User: The target is 2-epi-5-epi-valiolone epimerase from Solirubrobacterales.

Target sequence: MAGLVGIQHVSSTVRDLGETLGWYRDVLGVEPFMTMEAEGPELSAGLRVPGAALDVAFLKVGGAWIELIEYVKPDDTNDDVVLRRCDHGAAHICFEVEDIQAAYQHLLAHDVDCYNEPTYVPAGPLEGAWFLYFDGPEGLKYELHQMPEGWAE

Starting minibinder: SDEDEMFDFALRFIELSAKNNIKVKIYAFFSPEFRERFRRELEKIDGKNIRVSFVDSVDDVFPRRR

Here is the predicted structure of the unmutated complex.
């Protein structure tokens, strides 16, 4: 394999891009810098999704890029499967924060489904860190992480 | 800055889309200064398959239902 140089972006496919972007803005404080409508035979072939028509949004969080995609076509997508965090193939996005306690209170104030209070890491390579799992819309899975003091030093 | 990096990403995406005849309609959420820069760069691109609109918010693209 040719050398990977980094993760260019992470992507989530969503049922309703407008509602998901509203949640990102109102809850996470992040807005897209670009959205687009895209379709065509080369796109459909590359995706292996015949007749694909997409609404796509690009967001930037710190040094990371996030892509959100709604498939406008096909419009018969099956919404019956929402993976549990323990199911094979499940994924989440973890955001780093400077003050996880303040972030937790903010999420609660917006009725976000936070799993519990931030959890302290008492030992190991990440001793002094805190983490918090929470859910977004449509079964999207997230985490906050506050790194130990001095981690980047 | 973050807006510089977003601008570079968006512009390169448009250039590659035009070069590869990819049909896209783009909504861009840039400050007035970057919109001016964007328009100047877009004049240099021969992209009849590309449409770019500047918008102020998500609601301009995806109107909320009431």
């Amino acid at each position: 394999m040719a050398g990977l140089v980094g993760i260019q972006h992470v992507s989530s496919t969503v049922r309703d891009l407008g509602e998901t972007l509203g949640w990102y803005r109102d809850v996470l404080g992040v807005e897209p810098f670009m959205t687009m409508e895209a379709e065509g035979p080369e796109l459909s072939a590359g995706l292996r999704v015949p007749g694909a028509a997409l609404d796509v949004a690009f967001l930037k969080v710190g040094g990371a890029w996030i892509e959100l995609i709604e498939y406008v076509k096909p419009d018969d997508t099956n919404d019956d499967v929402v993976l549990r965090r323990c199911d094979h193939g499940a994924a989440h996005i973890c955001f780093e924060v400077e003050d996880i306690q303040a972030a937790y209170q903010h999420l609660l104030a917006h009725d976000v489904d936070c799993y519990n209070e931030p959890t302290y890491v008492p030992a190991g390579p990440l001793e002094g860190a805190w983490f918090l799992y929470f859910d977004g819309p449509e079964g999207l899975k997230y985490e906050l992480h506050q790194m130990p003091e001095g981690w980047a030093e | 800055s973050d807006e510089d990096e977003m601008f570079d990403f968006a512009l390169r995406f448009i250039e590659l889309s035009a070069k590869n005849n990819i049909k896209v309609k783009i909504y861009a959420f840039f400050s007035p200064e970057f919109r001016e820069r964007f328009r100047r760069e877009l004049e240099k691109i021969d992209g009849k398959n590309i449409r770019v609109s500047f918008v102020d918010s998500v609601d301009d693209v995806f109107p909320r239902r009431r």

All structures and binding outcomes here are computational predictions, and none has been measured.

What does E5P/V61T do to the binder?

Reply: Predicted affinity is far lower. In the first helix, E5 forms a salt bridge with target K60 and rests against target W65, whereas proline only grazes W65. Binder D2 also loses its bridge to K60. Proline removes the charge and may distort the helix, though its effect can't be separated from that of T61, in a loop, which gains contact with target T35. The starting design remains the current lead.

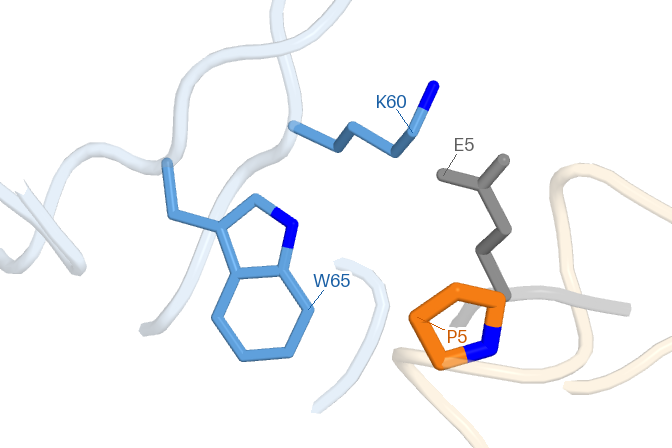
E5P beside target K60 and W65, with the old side chain gray, the new one orange and target residues blue. Each close-up shows one of several predicted models, with close polar atoms joined by dashes; some don't hold up in repeat predictions, and the text doesn't count them.

User: What about D2S?

Reply: Predicted binding is about the same. Serine gives up the salt bridge with target K60, so that bridge appears dispensable, perhaps because binder E5 still pairs with the lysine. The mutation is not kept.

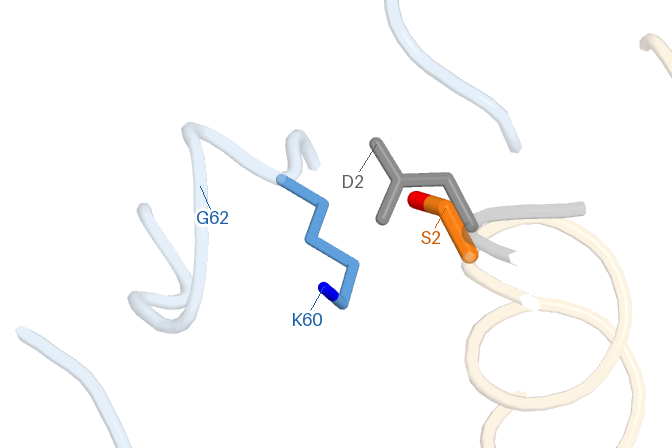
D2S with target K60 and G62.

User: And D2E/E5R?

Reply: The modelled interface deteriorates sharply. E2 preserves the bridge to target K60, but R5 puts a positive charge beside that lysine, and binder Y27 loses its hydrogen bond to target E37. Repulsion at position 5 is the likely cause, though neither mutation is tested alone.

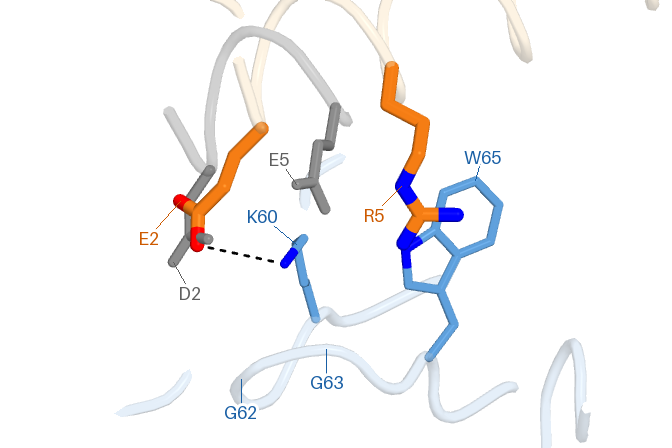
D2E/E5R with target K60, G62, G63 and W65.

User: How does F9S fare?

Reply: It underperforms in silico by a wide margin. From the first helix, F9 reaches a hydrophobic patch on the target's strands, made of F33, M34, F58 and W65. Serine touches only W65 and probably leaves much of the patch uncovered.

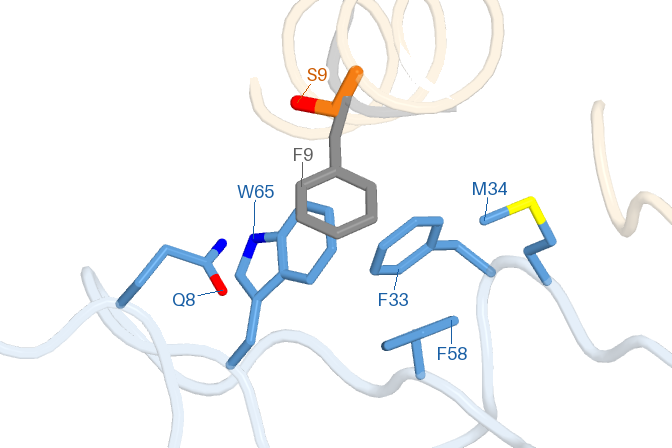
F9S with target Q8, F33, M34, F58 and W65.

User: What happens with F29I?

Reply: Predicted affinity is essentially unchanged. On the binder's strand, isoleucine retains the backbone hydrogen bond to target F33 and the contacts with P32 and F33. It lets go of target M34 and T35, while binder F62 picks up T35. The ring seems unnecessary, but the current lead stays.

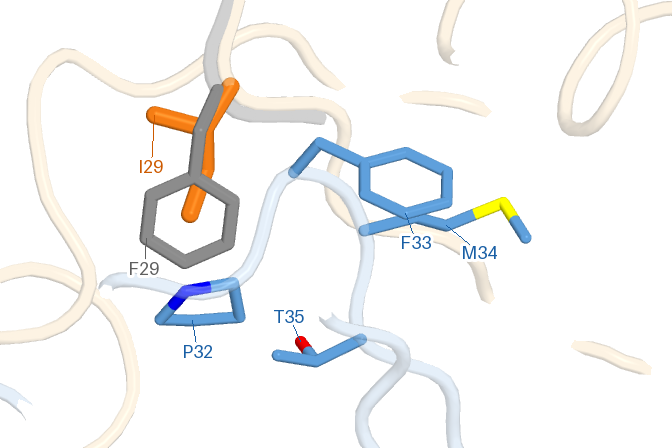
F29I with target P32, F33, M34 and T35.

User: And F9R?

Reply: Predicted binding is much weaker. Like serine, arginine keeps only target W65 from the hydrophobic patch. Length evidently doesn't replace the ring, and a charged tip is a poor match for that surface.

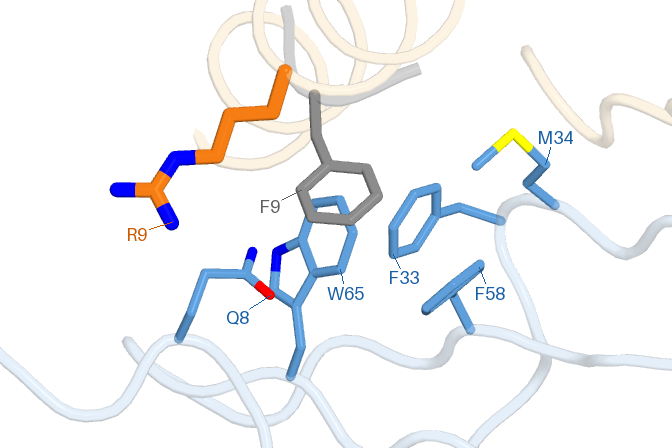
F9R with target Q8, F33, M34, F58 and W65.

User: What does V24A do?

Reply: It is predicted to improve binding. On the binder's strand, valine only brushes target M36, E37 and A38, while alanine sits against M36 and A38. Binder K23 also gains contact with target E39, and binder I26 with M36. The smaller side chain may let the paired strands settle closer. This design becomes the current lead.

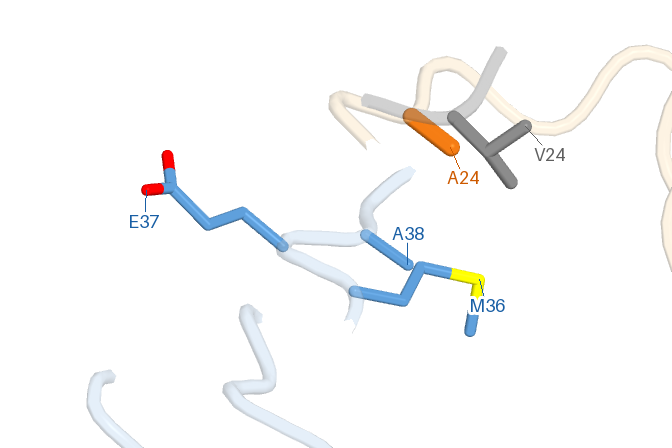
V24A with target M36, E37 and A38.

User: What if M6E/F9Y is added?

Reply: The modelled interface holds steady. In the first helix, E6 still meets target F33 and K60 but loses W65. Y9 keeps its ring against target F33, F58 and W65, trading M34 for a hydrogen bond to Q8. Neither mutation is carried forward.

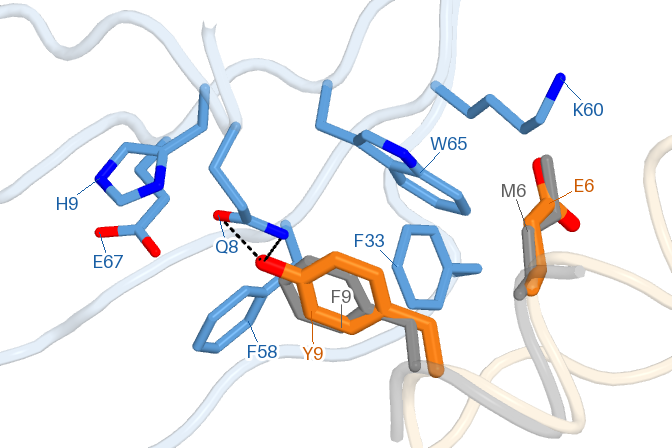
M6E/F9Y with target Q8, F33, F58, K60 and W65.

User: How about R66H?

Reply: It performs on a par with the current lead in silico. Neither residue makes lasting contact with the target from the binder's tail, so R66 stays.

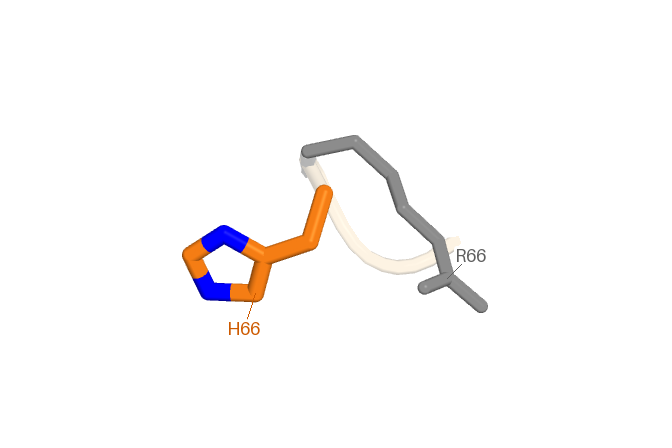
R66H, with no target residue close enough to draw.

User: And A10S/D59T?

Reply: The pair is predicted to impair binding. In the first helix, S10 still touches target M34, but brings a polar group to a hydrophobic neighbor. In the binder's loop, T59 loses the salt bridge that aspartate makes with target R25. Either could be responsible, and both are dropped.

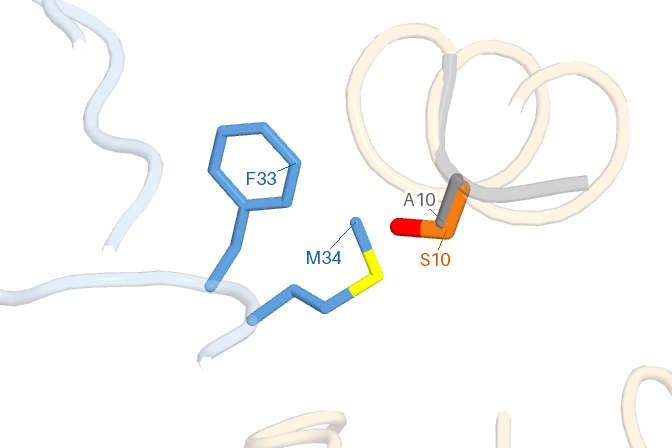
A10S with target F33 and M34.

User: What comes of F9Y/R65M?

Reply: Predicted affinity stays level. Y9 covers target F33, F58 and W65, while binder position 65 has no stable target contact before or after. The current lead stands.

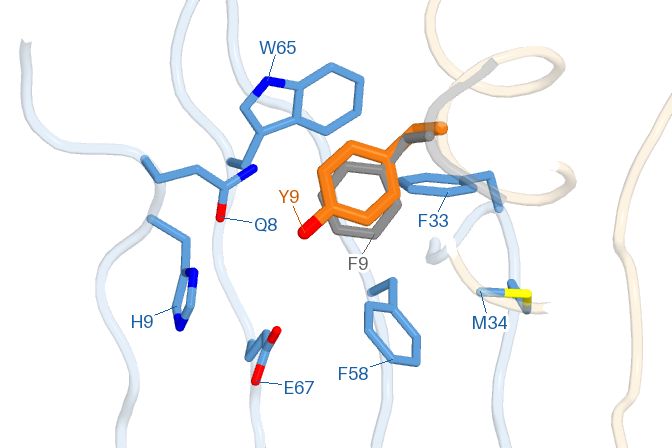
F9Y with target Q8, F33, M34, F58 and W65.

User: And F9Y alone?

Reply: Predicted binding is comparable, so it is not adopted. Tyrosine loses target M34 but holds the patch's aromatic residues, which suggests that the ring is what counts. Binder A24 also slips off target A38 at no apparent cost.

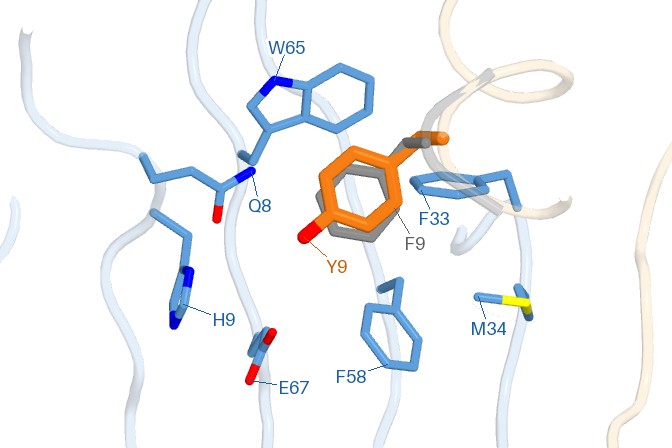
F9Y with target Q8, F33, M34, F58 and W65.

User: What does F13V/F29I do?

Reply: It outperforms the current lead in silico and takes its place. In the first helix, V13 reaches the same target residues as phenylalanine: M34, M36 and F58. I29 keeps its backbone bond and contact with target F33 but releases P32, M34 and T35. Binder I22 now meets target A38 and L43, and binder F62 meets T35, though binder K23 loses a salt bridge with target E39.

Less bulk may let the binder seat better. The earlier neutral result for F29I points toward F13V, but that design lacked V24A, so the credit remains uncertain.

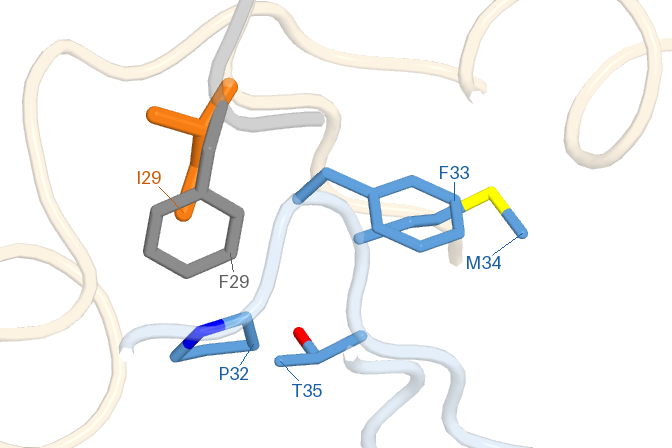
F29I with target P32, F33, M34 and T35.

User: How does M6E/R66H compare with that?

Reply: The modelled interface is neither better nor worse. E6 touches target F33, K60 and W65 just as methionine does, and H66 stays clear of the target. Neither is kept.

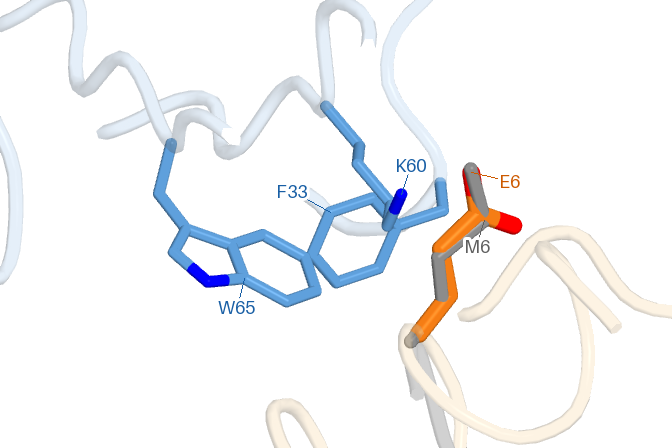
M6E with target F33, K60 and W65.

User: What about F9Y/R65M on this background?

Reply: Predicted affinity hardly moves. Y9 retains the aromatic contacts and adds hydrogen bonds to target Q8 and E67, while M65 finds no partner. The new bonds may only repay the cost of taking those polar groups out of water. The current lead is unchanged.

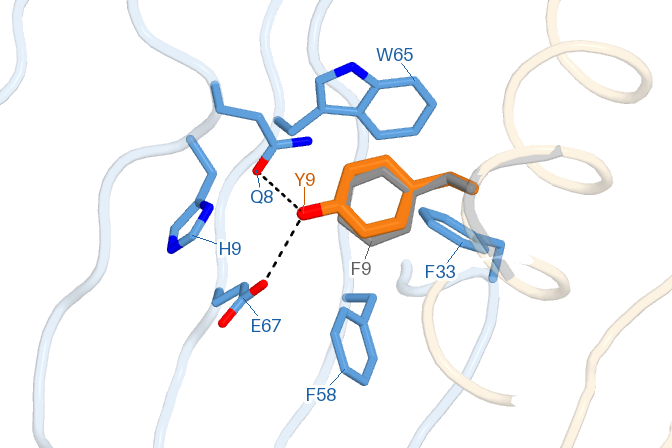
F9Y with target Q8, F33, F58, W65 and E67.

User: And V13E?

Reply: Predicted binding is similar, and V13 stays. Glutamate still touches target M34 and F58, but loses M36 and approaches the like-charged E67. The contacts don't explain why this is tolerated, but position 13 apparently need not be hydrophobic.

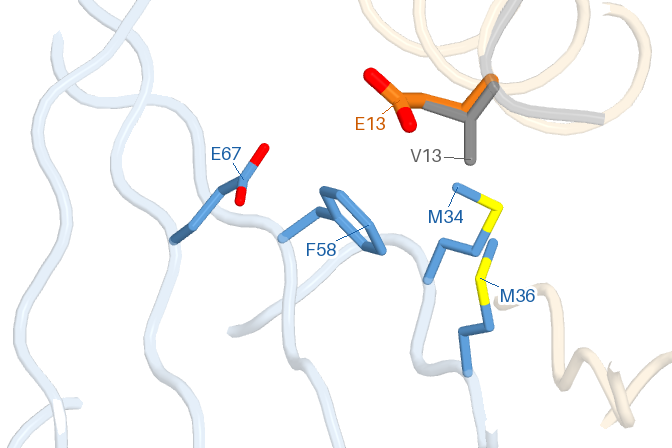
V13E with target M34, M36, F58 and E67.

User: What does K23L do?

Reply: It ties with the current lead in silico and is not adopted. Leucine keeps both the backbone hydrogen bond and the contact with target E39, so this strand position seems not to depend on its charge.

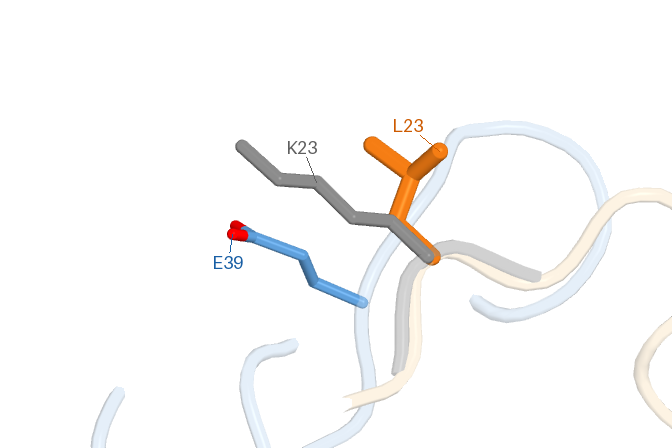
K23L with target E39.

User: Which design is best overall, and what does this target want?

Reply: The best carries F13V/V24A/F29I. Its predicted binding is much stronger than the starting design's, and its interface is modelled with confidence.

Final sequence: SDEDEMFDFALRVIELSAKNNIKAKIYAIFSPEFRERFRRELEKIDGKNIRVSFVDSVDDVFPRRR

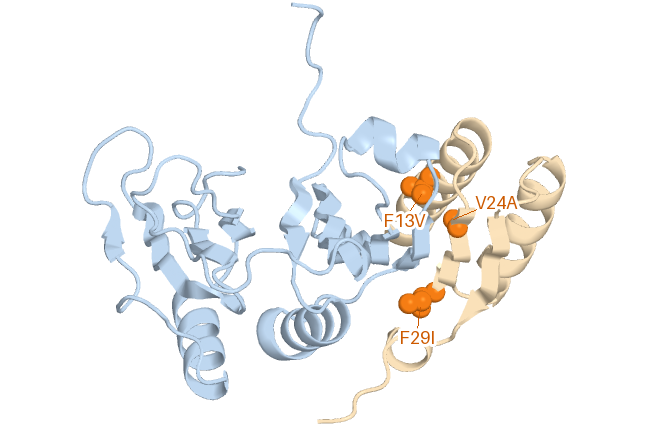
The final complex, with the target pale blue, the binder pale orange and side chains that differ from the start as orange spheres.

The predictions favor a binder strand whose positions 23, 25, 27 and 29 make backbone hydrogen bonds to target E39, E37, T35 and F33. Small alanine suits position 24, facing target M36. Less bulk at 13 and 29 is favored as a pair.

On the helix, they favor phenylalanine or tyrosine at 9, over target F33, F58 and W65, and probably an acid at 5, beside target K60. Binder F62, lying against target L17, G18 and L21, and binder R64, paired with target D26, also contribute contacts, though neither is varied. Binder positions 2, 6, 13, 23, 65 and 66 tolerate the substitutions tried.

The predictions argue most clearly against serine or arginine at 9. Proline or arginine at 5, and A10S together with loss of the bridge from binder D59 to target R25, also look best avoided, though that evidence comes from paired mutations.